# Side-chain replacements in a minibinder against CheW

The surface covered by this minibinder lay on CheW, a chemotaxis protein from Comamonadaceae. It consisted of largely hydrophobic strand residues, bordered by a loop that presented a lysine and a phenylalanine. The binder had 80 residues and four helices.

Target sequence: MNNTGSASPTPSTTPPREYLSFQLGSVEYGIDILKVQEIRGFETSTRMFNAPPYVLGVLNMRGVIVPILDMRLKFEMAEVAYNSQTVTIVLNVANRVVGMVVDAVQDVVAIQAADVKPAPDFNGAVNTQHIIGIATVEQTEQQRMLVLLDIEKLMSSADMGLVADANV

Starting binder sequence: MKLSKKEMIIIAFSGLGPTADKIVALIINGKLSDEDIEELYRLFKRIYDGKYGLEPKEESKDELKKLVEKKLEEVKKENQ

A model of the two together, with the target as the first chain:
Amino acid sequence: MNNTGSASPTPSTTPPREYLSFQLGSVEYGIDILKVQEIRGFETSTRMFNAPPYVLGVLNMRGVIVPILDMRLKFEMAEVAYNSQTVTIVLNVANRVVGMVVDAVQDVVAIQAADVKPAPDFNGAVNTQHIIGIATVEQTEQQRMLVLLDIEKLMSSADMGLVADANV
Amino acid sequence: MKLSKKEMIIIAFSGLGPTADKIVALIINGKLSDEDIEELYRLFKRIYDGKYGLEPKEESKDELKKLVEKKLEEVKKENQ
Repeated sequence: MNNTGSASPTPSTTPPREYLSFQLGSVEYGIDILKVQEIRGFETSTRMFNAPPYVLGVLNMRGVIVPILDMRLKFEMAEVAYNSQTVTIVLNVANRVVGMVVDAVQDVVAIQAADVKPAPDFNGAVNTQHIIGIATVEQTEQQRMLVLLDIEKLMSSADMGLVADANV
Repeated sequence: MKLSKKEMIIIAFSGLGPTADKIVALIINGKLSDEDIEELYRLFKRIYDGKYGLEPKEESKDELKKLVEKKLEEVKKENQ
């Protein structure tokens, strides 16, 4: 009998979803890997006039003008550093390409739907519509807690202001 | 599986600003007691007035920040 025999039944016919793990401050987040177009080291962008403070600017990516958002600024975090670990995650969401700057990217994690603890709606006290829930992932002898984001909802919200009609 | 009160606070406090992020960090690092977690959870529910389903106002966000700062100072004093 080997390491992971069939004694532990595979969850139903639903395959696990894969999430790209990234860091914002002390919290590890996950987003659906299928929404990720590419991952790049941080690059200085061209500043946009009249954009919200968390919009760093735009980059020209092979003829496509891509708005670049800094999630540390969007989340109003105390420390915003731009260093060798700073990453731009290029997303394809809301029929647009958007760059998202984060502290670091970790890896891709497979998570079974049954292992996700869904986020409550808090009766409207806090806007959590972009939060899927929390998953705990065991990696060797370490446990990792991921806050799973619905990146499509996050980037499509009126709060972002960039994805509705992109006349940037 | 149901969210613990810790996990609810992590979801609710993430992205609310530097003071809230420090509380989240303390929770993740196991630095807050179960009593502290319970108090934060109850204060969160009172401040946001979830009964009416209204969006938090900017004033309520500031009140939450002040309350979180107060808890951070209490934790520092207990650790000294």

At the start, binder helix 1 placed M8, I11 and A12 against CheW F122, and I10 against CheW M145. The binder's N-terminus ran past target K117, while helix 2 reached target V27 and A78. All structures and binding effects described here were predicted by a model, and experiments might show otherwise. Each design was made by replacing binder residues in the parent, the most favorable sequence up to that point.

## 1. G17Y+I28N

Binder loop residue G17 grazed CheW F75 and E76, and I28 in helix 2 rested against CheW V27 and M145. Replacing both was predicted to destabilize the complex, and no reliable binding geometry emerged. Asparagine may have suited those nonpolar neighbors poorly, or tyrosine may have crowded the loop.

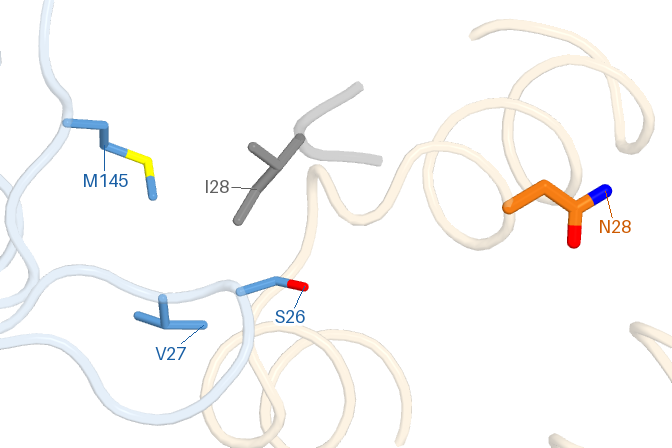
I28N laid onto the parent's pose near CheW S26, V27 and M145, with the old side chain gray, the new one orange and target residues blue. In every panel, a dashed line is a polar contact in that particular model; the text goes by what most predictions agree on, which may be fewer bonds.

## 2. L16K+I28W+K61Y

Here I28, the neighbor of CheW V27 and M145, became tryptophan. Binder loop residue L16 had only brushed target F75, and K61 in helix 4 had no regular partner. The prediction was a destabilized complex with the binder's position uncertain. A bulky ring at 28 or a charge near CheW F75 could have been responsible, but neither was tested alone.

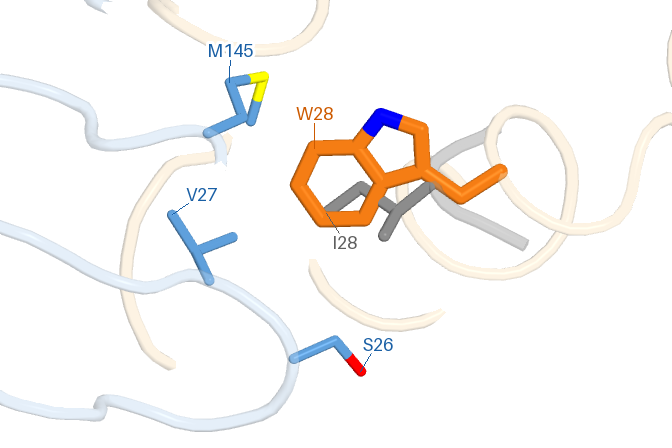
I28W laid onto the parent's pose, with CheW S26, V27 and M145.

## 3. K2G

K2, in the binder's N-terminal loop, made marginal contact with CheW K117. Removing its side chain left predicted stability essentially unchanged, and the parent was kept. G2 formed a backbone hydrogen bond to target K117, while binder M1 lost its packing against target D115 and K117. The gain and losses may have canceled.

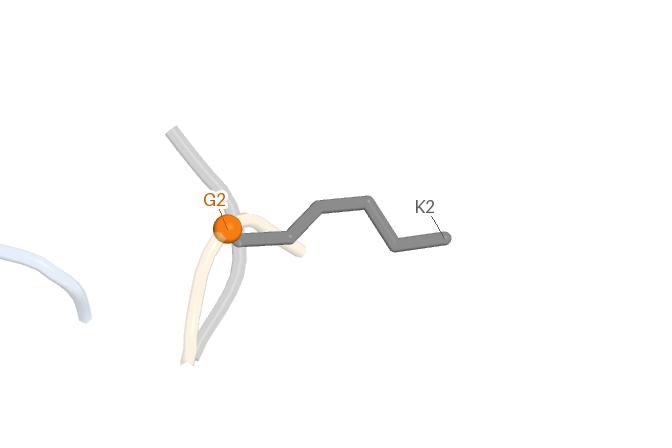
K2G, with no target residue near enough to draw.

## 4. I11F+A12L

In helix 1, I11 nestled among CheW A119, F122, I131 and I134, and A12 also met target F122. Enlarging both was predicted to destabilize the complex. The binder could no longer be placed with confidence. Both replacements were hydrophobic, which suggested a problem of size or shape.

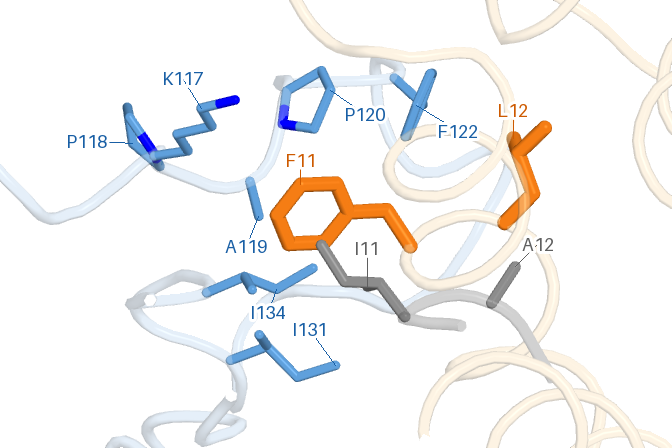
I11F+A12L, with CheW residues including A119, F122, I131 and I134.

## 5. I11F+L16P+L54G

Phenylalanine again replaced I11 in its hydrophobic cluster. Binder L16, at the fringe of CheW F75, and L54, without a lasting target contact, changed too. Destabilization was predicted, and the docking was unresolved. Sharing I11F with design 4 cast suspicion on the ring, although proline could also have restricted the loop and glycine loosened helix 4.

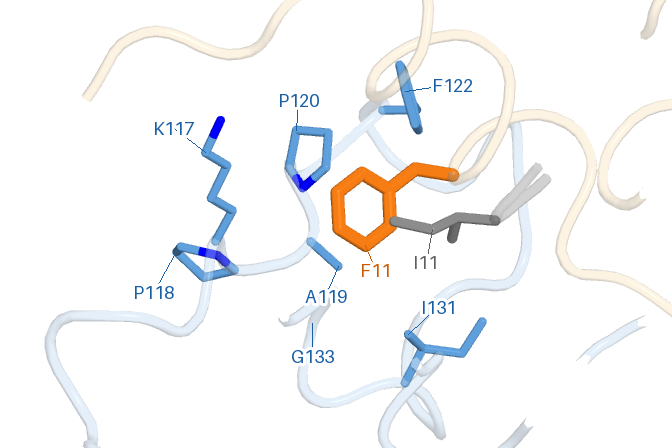
I11F, with CheW residues including A119, P120, F122 and I131.

## 6. L3W+I28K

Binder loop residue L3 lay against CheW K117, P120 and I134, and binder I28 against CheW V27 and M145. Together, their replacements were predicted to destabilize the complex, leaving no dependable contacts to inspect. Tryptophan may have matched the leucine's site poorly, and lysine would have brought a charge to a nonpolar patch.

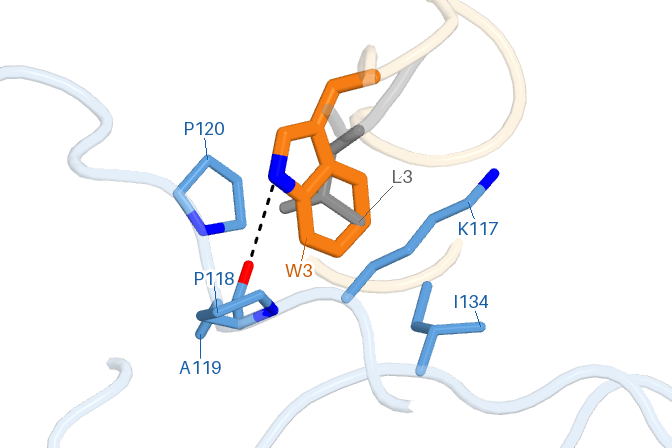
L3W beside CheW K117, P118, A119, P120 and I134.

## 7. E7D

E7 in helix 1 formed a salt bridge with CheW K117 and leaned on both that lysine and target I134. Shortening it by one methylene group was predicted to destabilize the complex. No trustworthy arrangement was obtained. Because aspartate retained the charge, the likely loss was the reach needed to pair with the lysine while covering the isoleucine.

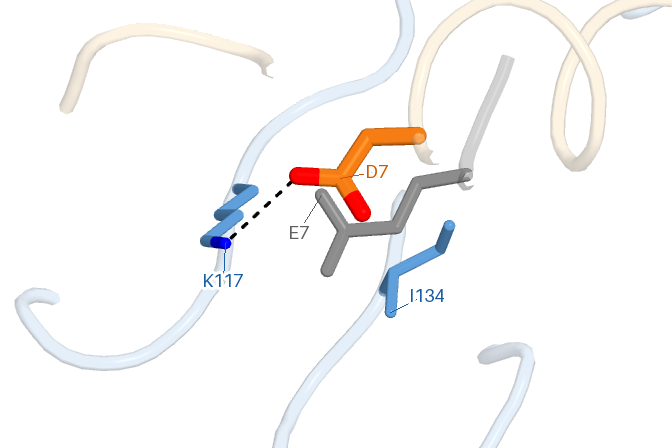
E7D beside CheW K117 and I134.

## 8. Y48F

Y48 in helix 3 skimmed CheW A125. Deleting its hydroxyl was predicted neither to stabilize nor to destabilize the complex appreciably, so tyrosine stayed. F48 settled against target A125 and V126, but apparently neither this packing nor the hydroxyl offered a net advantage.

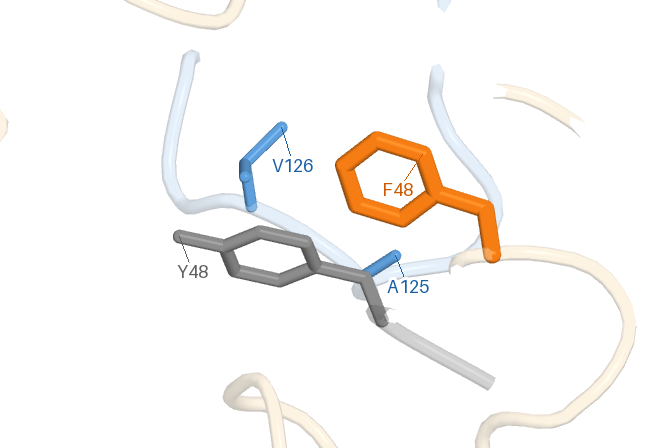
Y48F beside CheW A125 and V126.

## 9. P18K+K76E

P18 in helix 2 contacted CheW A78, whereas binder K76 in helix 4 had no persistent target partner. This pair was predicted to stabilize the complex, and the design became the parent.

K18 kept the contact with target A78 and added a backbone-to-backbone hydrogen bond with target E76. Binder S14 now met CheW Y29, and binder D21 touched CheW G25 and hydrogen-bonded to the backbone of CheW S26. Binder I28 lost target V27, and the new glutamate stayed off the interface. Unlike proline, lysine has a backbone NH to donate, which may explain the gain, although the two replacements were not separated.

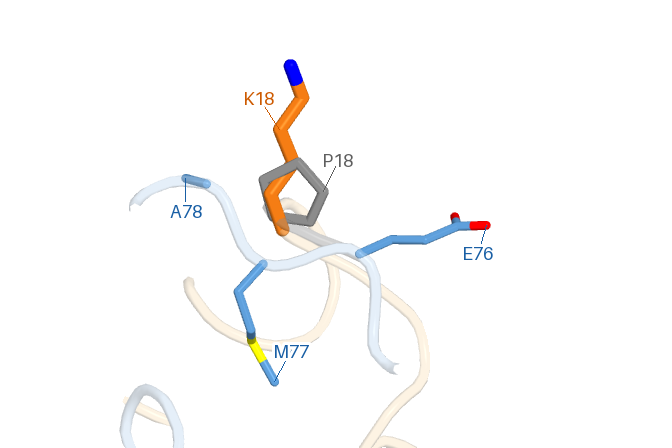
P18K beside CheW E76, M77 and A78.

## 10. K2S

Binder K2 still made only glancing contact with CheW K117. With serine there, the complex was predicted to be destabilized, and its geometry was uncertain. The contacts did not explain this, particularly as glycine had been tolerated in the earlier parent.

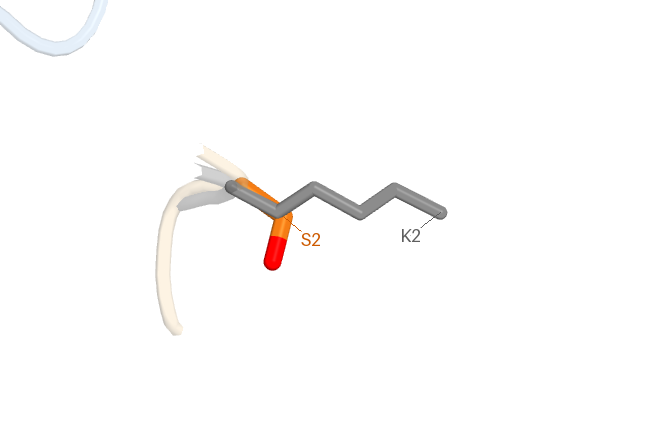
K2S, with no target residue close enough to show.

## 11. G15W+G17F+F44L

Binder loop residue G15 lightly touched CheW Y29, F75 and M77, and G17 shared a backbone hydrogen bond with target F75. F44 in helix 3 covered target F122 and V126. The three replacements were predicted to destabilize the complex severely, and no credible binding mode remained. Large rings may have disrupted a close-fitting glycine loop, while leucine may have covered less of CheW F122.

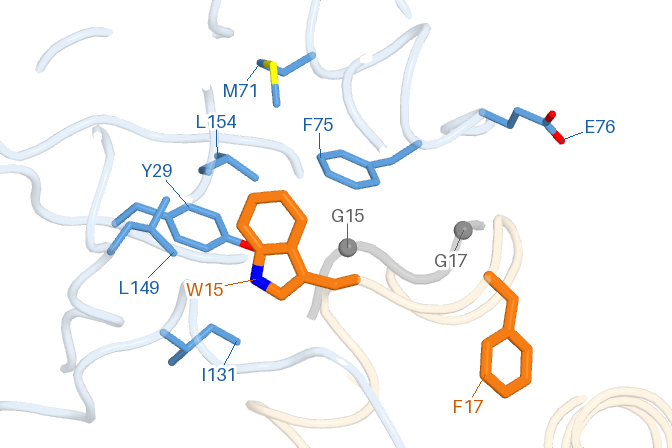
G15W+G17F, with CheW residues including Y29, F75, E76 and I131.

## 12. L54A

L54 in helix 4 had no consistent contact with CheW. Trimming it to alanine was predicted to destabilize the complex. A54 came just within reach of target N123, which did not account for the result. The leucine may instead have supported the binder's own fold.

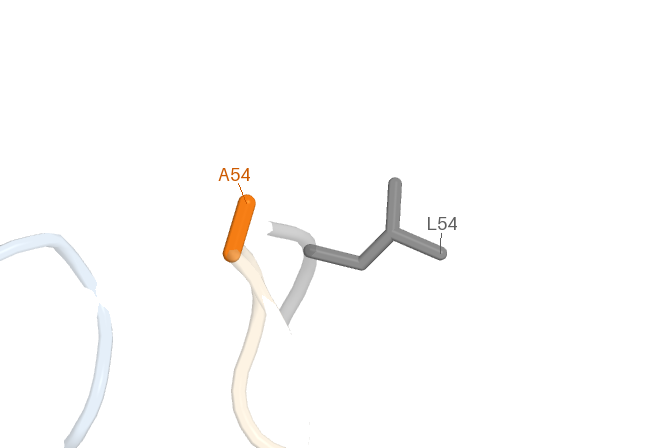
L54A, with no target residue within drawing range.

## 13. M1A+G17R+A25S

Binder M1 lay along CheW D115 and K117, G17 bonded to the backbone of CheW F75, and A25 in helix 2 grazed CheW S26. Strong destabilization was predicted for this combination, with no reliable placement of the binder. As in designs 1 and 11, a large side chain at 17 may have distorted the loop, though each time other replacements accompanied it.

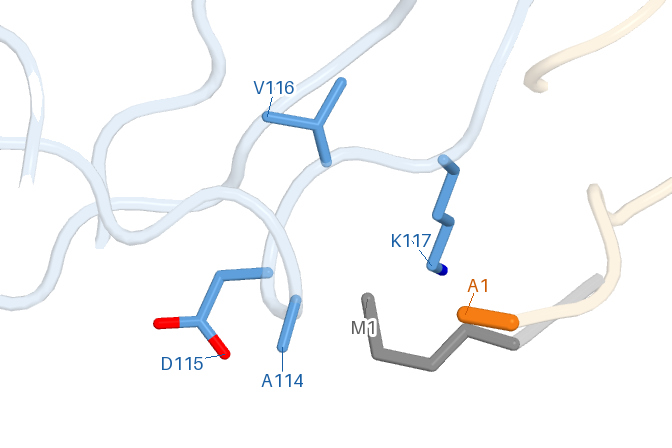
M1A beside CheW A114, D115, V116 and K117.

## 14. L3Y

Binder L3, seated against CheW K117, P120 and I134, was now replaced alone. Tyrosine was predicted to destabilize the complex greatly, and its contacts could not be assigned confidently. In keeping with design 6, the site appeared to prefer a compact aliphatic side chain to a large aromatic one.

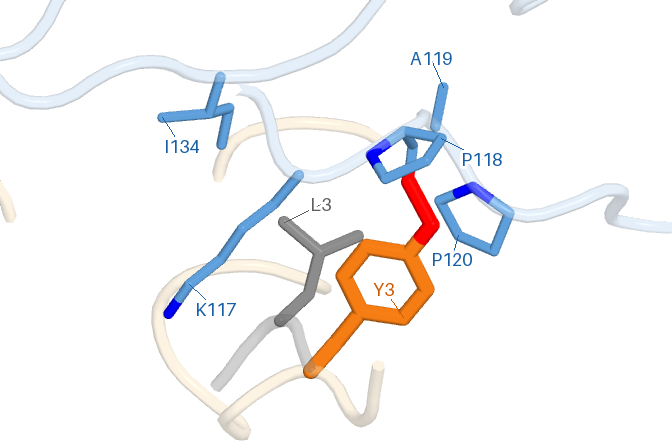
L3Y beside CheW K117, P118, A119, P120 and I134.

## 15. K2S+S14I+P56D

In the binder's loops, K2 brushed CheW K117 and S14 rested on CheW Y29. P56 in helix 4 had no sustained target contact in this parent. The set was predicted to stabilize the complex greatly, and all three replacements were carried forward.

I14 reached CheW V27, Y29, I131 and V147, whereas S2 remained marginal and D56 found no partner. Binder L16 gained contact with target V126, and D21 hydrogen-bonded to the backbone of target A78. Binder G17 and K18 lost their backbone hydrogen bonds to CheW, and K18 shifted its packing from target A78 to E76. Covering a hydrophobic patch with isoleucine was the likeliest source of the gain, especially as K2S alone had been unfavorable, but P56D may also have contributed.

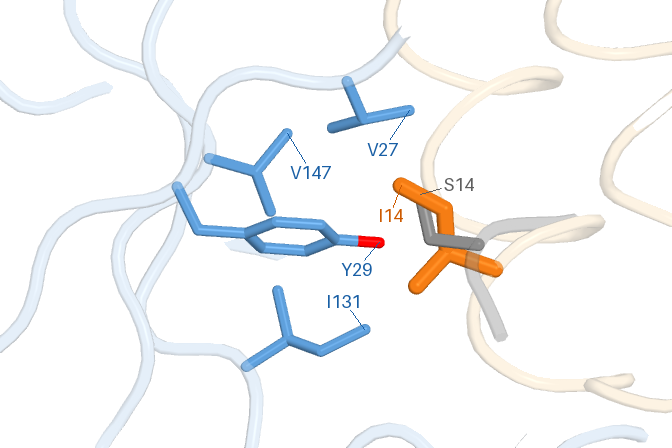
S14I among CheW V27, Y29, I131 and V147.

## 16. K71I

K71 in helix 4 did not regularly touch CheW. Isoleucine there was predicted to stabilize the complex, and this design became the parent. I71 also stayed off the interface. Elsewhere, binder K18 recovered its backbone bond with target E76 and moved its packing back to target A78, and binder F44 gained contact with target F122. Binder I14 and L16 lost target V27 and V126, respectively. The effect was presumably indirect, perhaps through altered packing of the binder's helices.

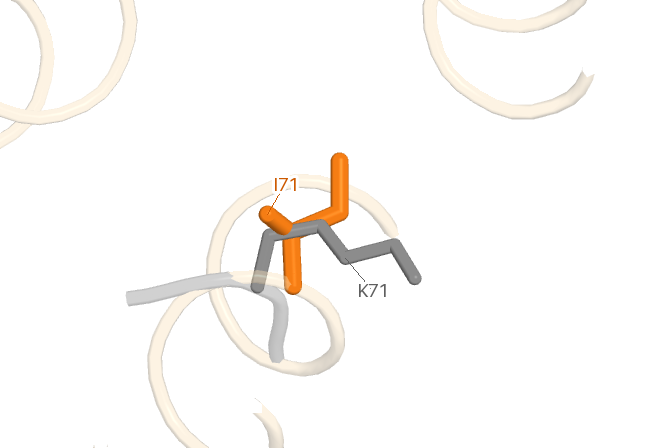
K71I, with no target residue near enough to appear.

## 17. S2N+L3Y+K70R

Binder S2 lay at the edge of CheW K117, L3 sat against CheW K117, P120 and I134, and K70 in helix 4 lacked a target partner. A large destabilization of the complex was predicted, so the parent stood.

N2 made a backbone hydrogen bond to target K117. Y3 kept the leucine's partners and hydrogen-bonded to the backbone of CheW K117, P118 and A119, while binder I11 traded target A119 for P120. Given design 14, tyrosine was the probable cause. Its new bonds may not have repaid the cost of burying a hydroxyl and disturbing the neighboring packing.

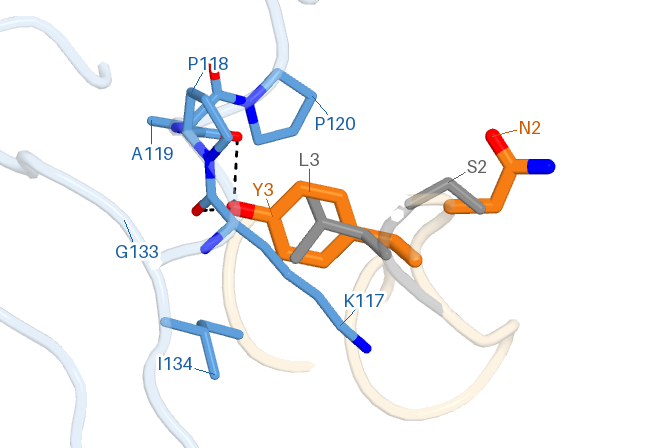
S2N+L3Y, with CheW residues including K117, P118, A119, P120 and I134.

## What CheW wanted from a binder

Design 16 was the best overall. Relative to the start it carried K2S+S14I+P18K+P56D+K71I+K76E, which together were predicted to stabilize the complex greatly, and its interface was modeled with confidence.

Final binder sequence: MSLSKKEMIIIAFIGLGKTADKIVALIINGKLSDEDIEELYRLFKRIYDGKYGLEDKEESKDELKKLVEKILEEVEKENQ

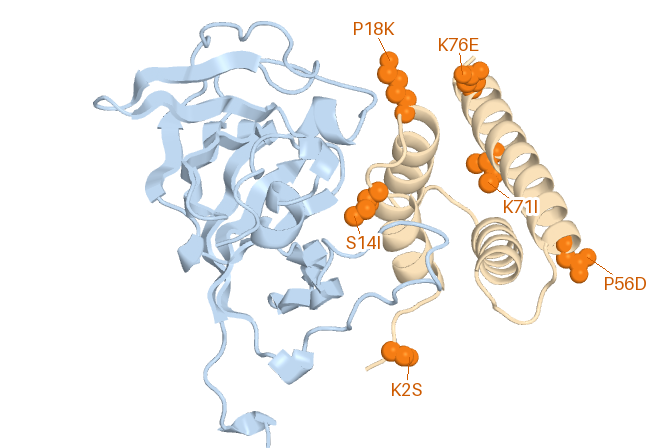
The final complex, with CheW pale blue, the binder pale orange and side chains that differ from the start as orange spheres.

The predictions favored medium-sized aliphatic side chains on CheW's hydrophobic surface: binder L3 against target K117, P120 and I134; binder I11 among target A119, F122, T128, I131 and I134; and binder I14 on target Y29 and V147. Binder M8, A12, F44 and Y48 surrounded target F122, while binder I10 and I28 covered target M145.

Among polar contacts, they favored a glutamate at binder position 7, long enough to pair with CheW K117. Binder K18 and D21 supplied hydrogen bonds to the backbone of target E76 and A78, respectively. Away from the interface, leucine at 54 and isoleucine at 71 were preferred.

The clearest replacements to avoid, each unfavorable by itself in the predictions, were L3Y, E7D and L54A. K2S was also unfavorable alone, despite its place in the final sequence. Evidence from combinations further argued against enlarging binder I11, A12, G15 or G17, and against polar or very bulky residues at position 28.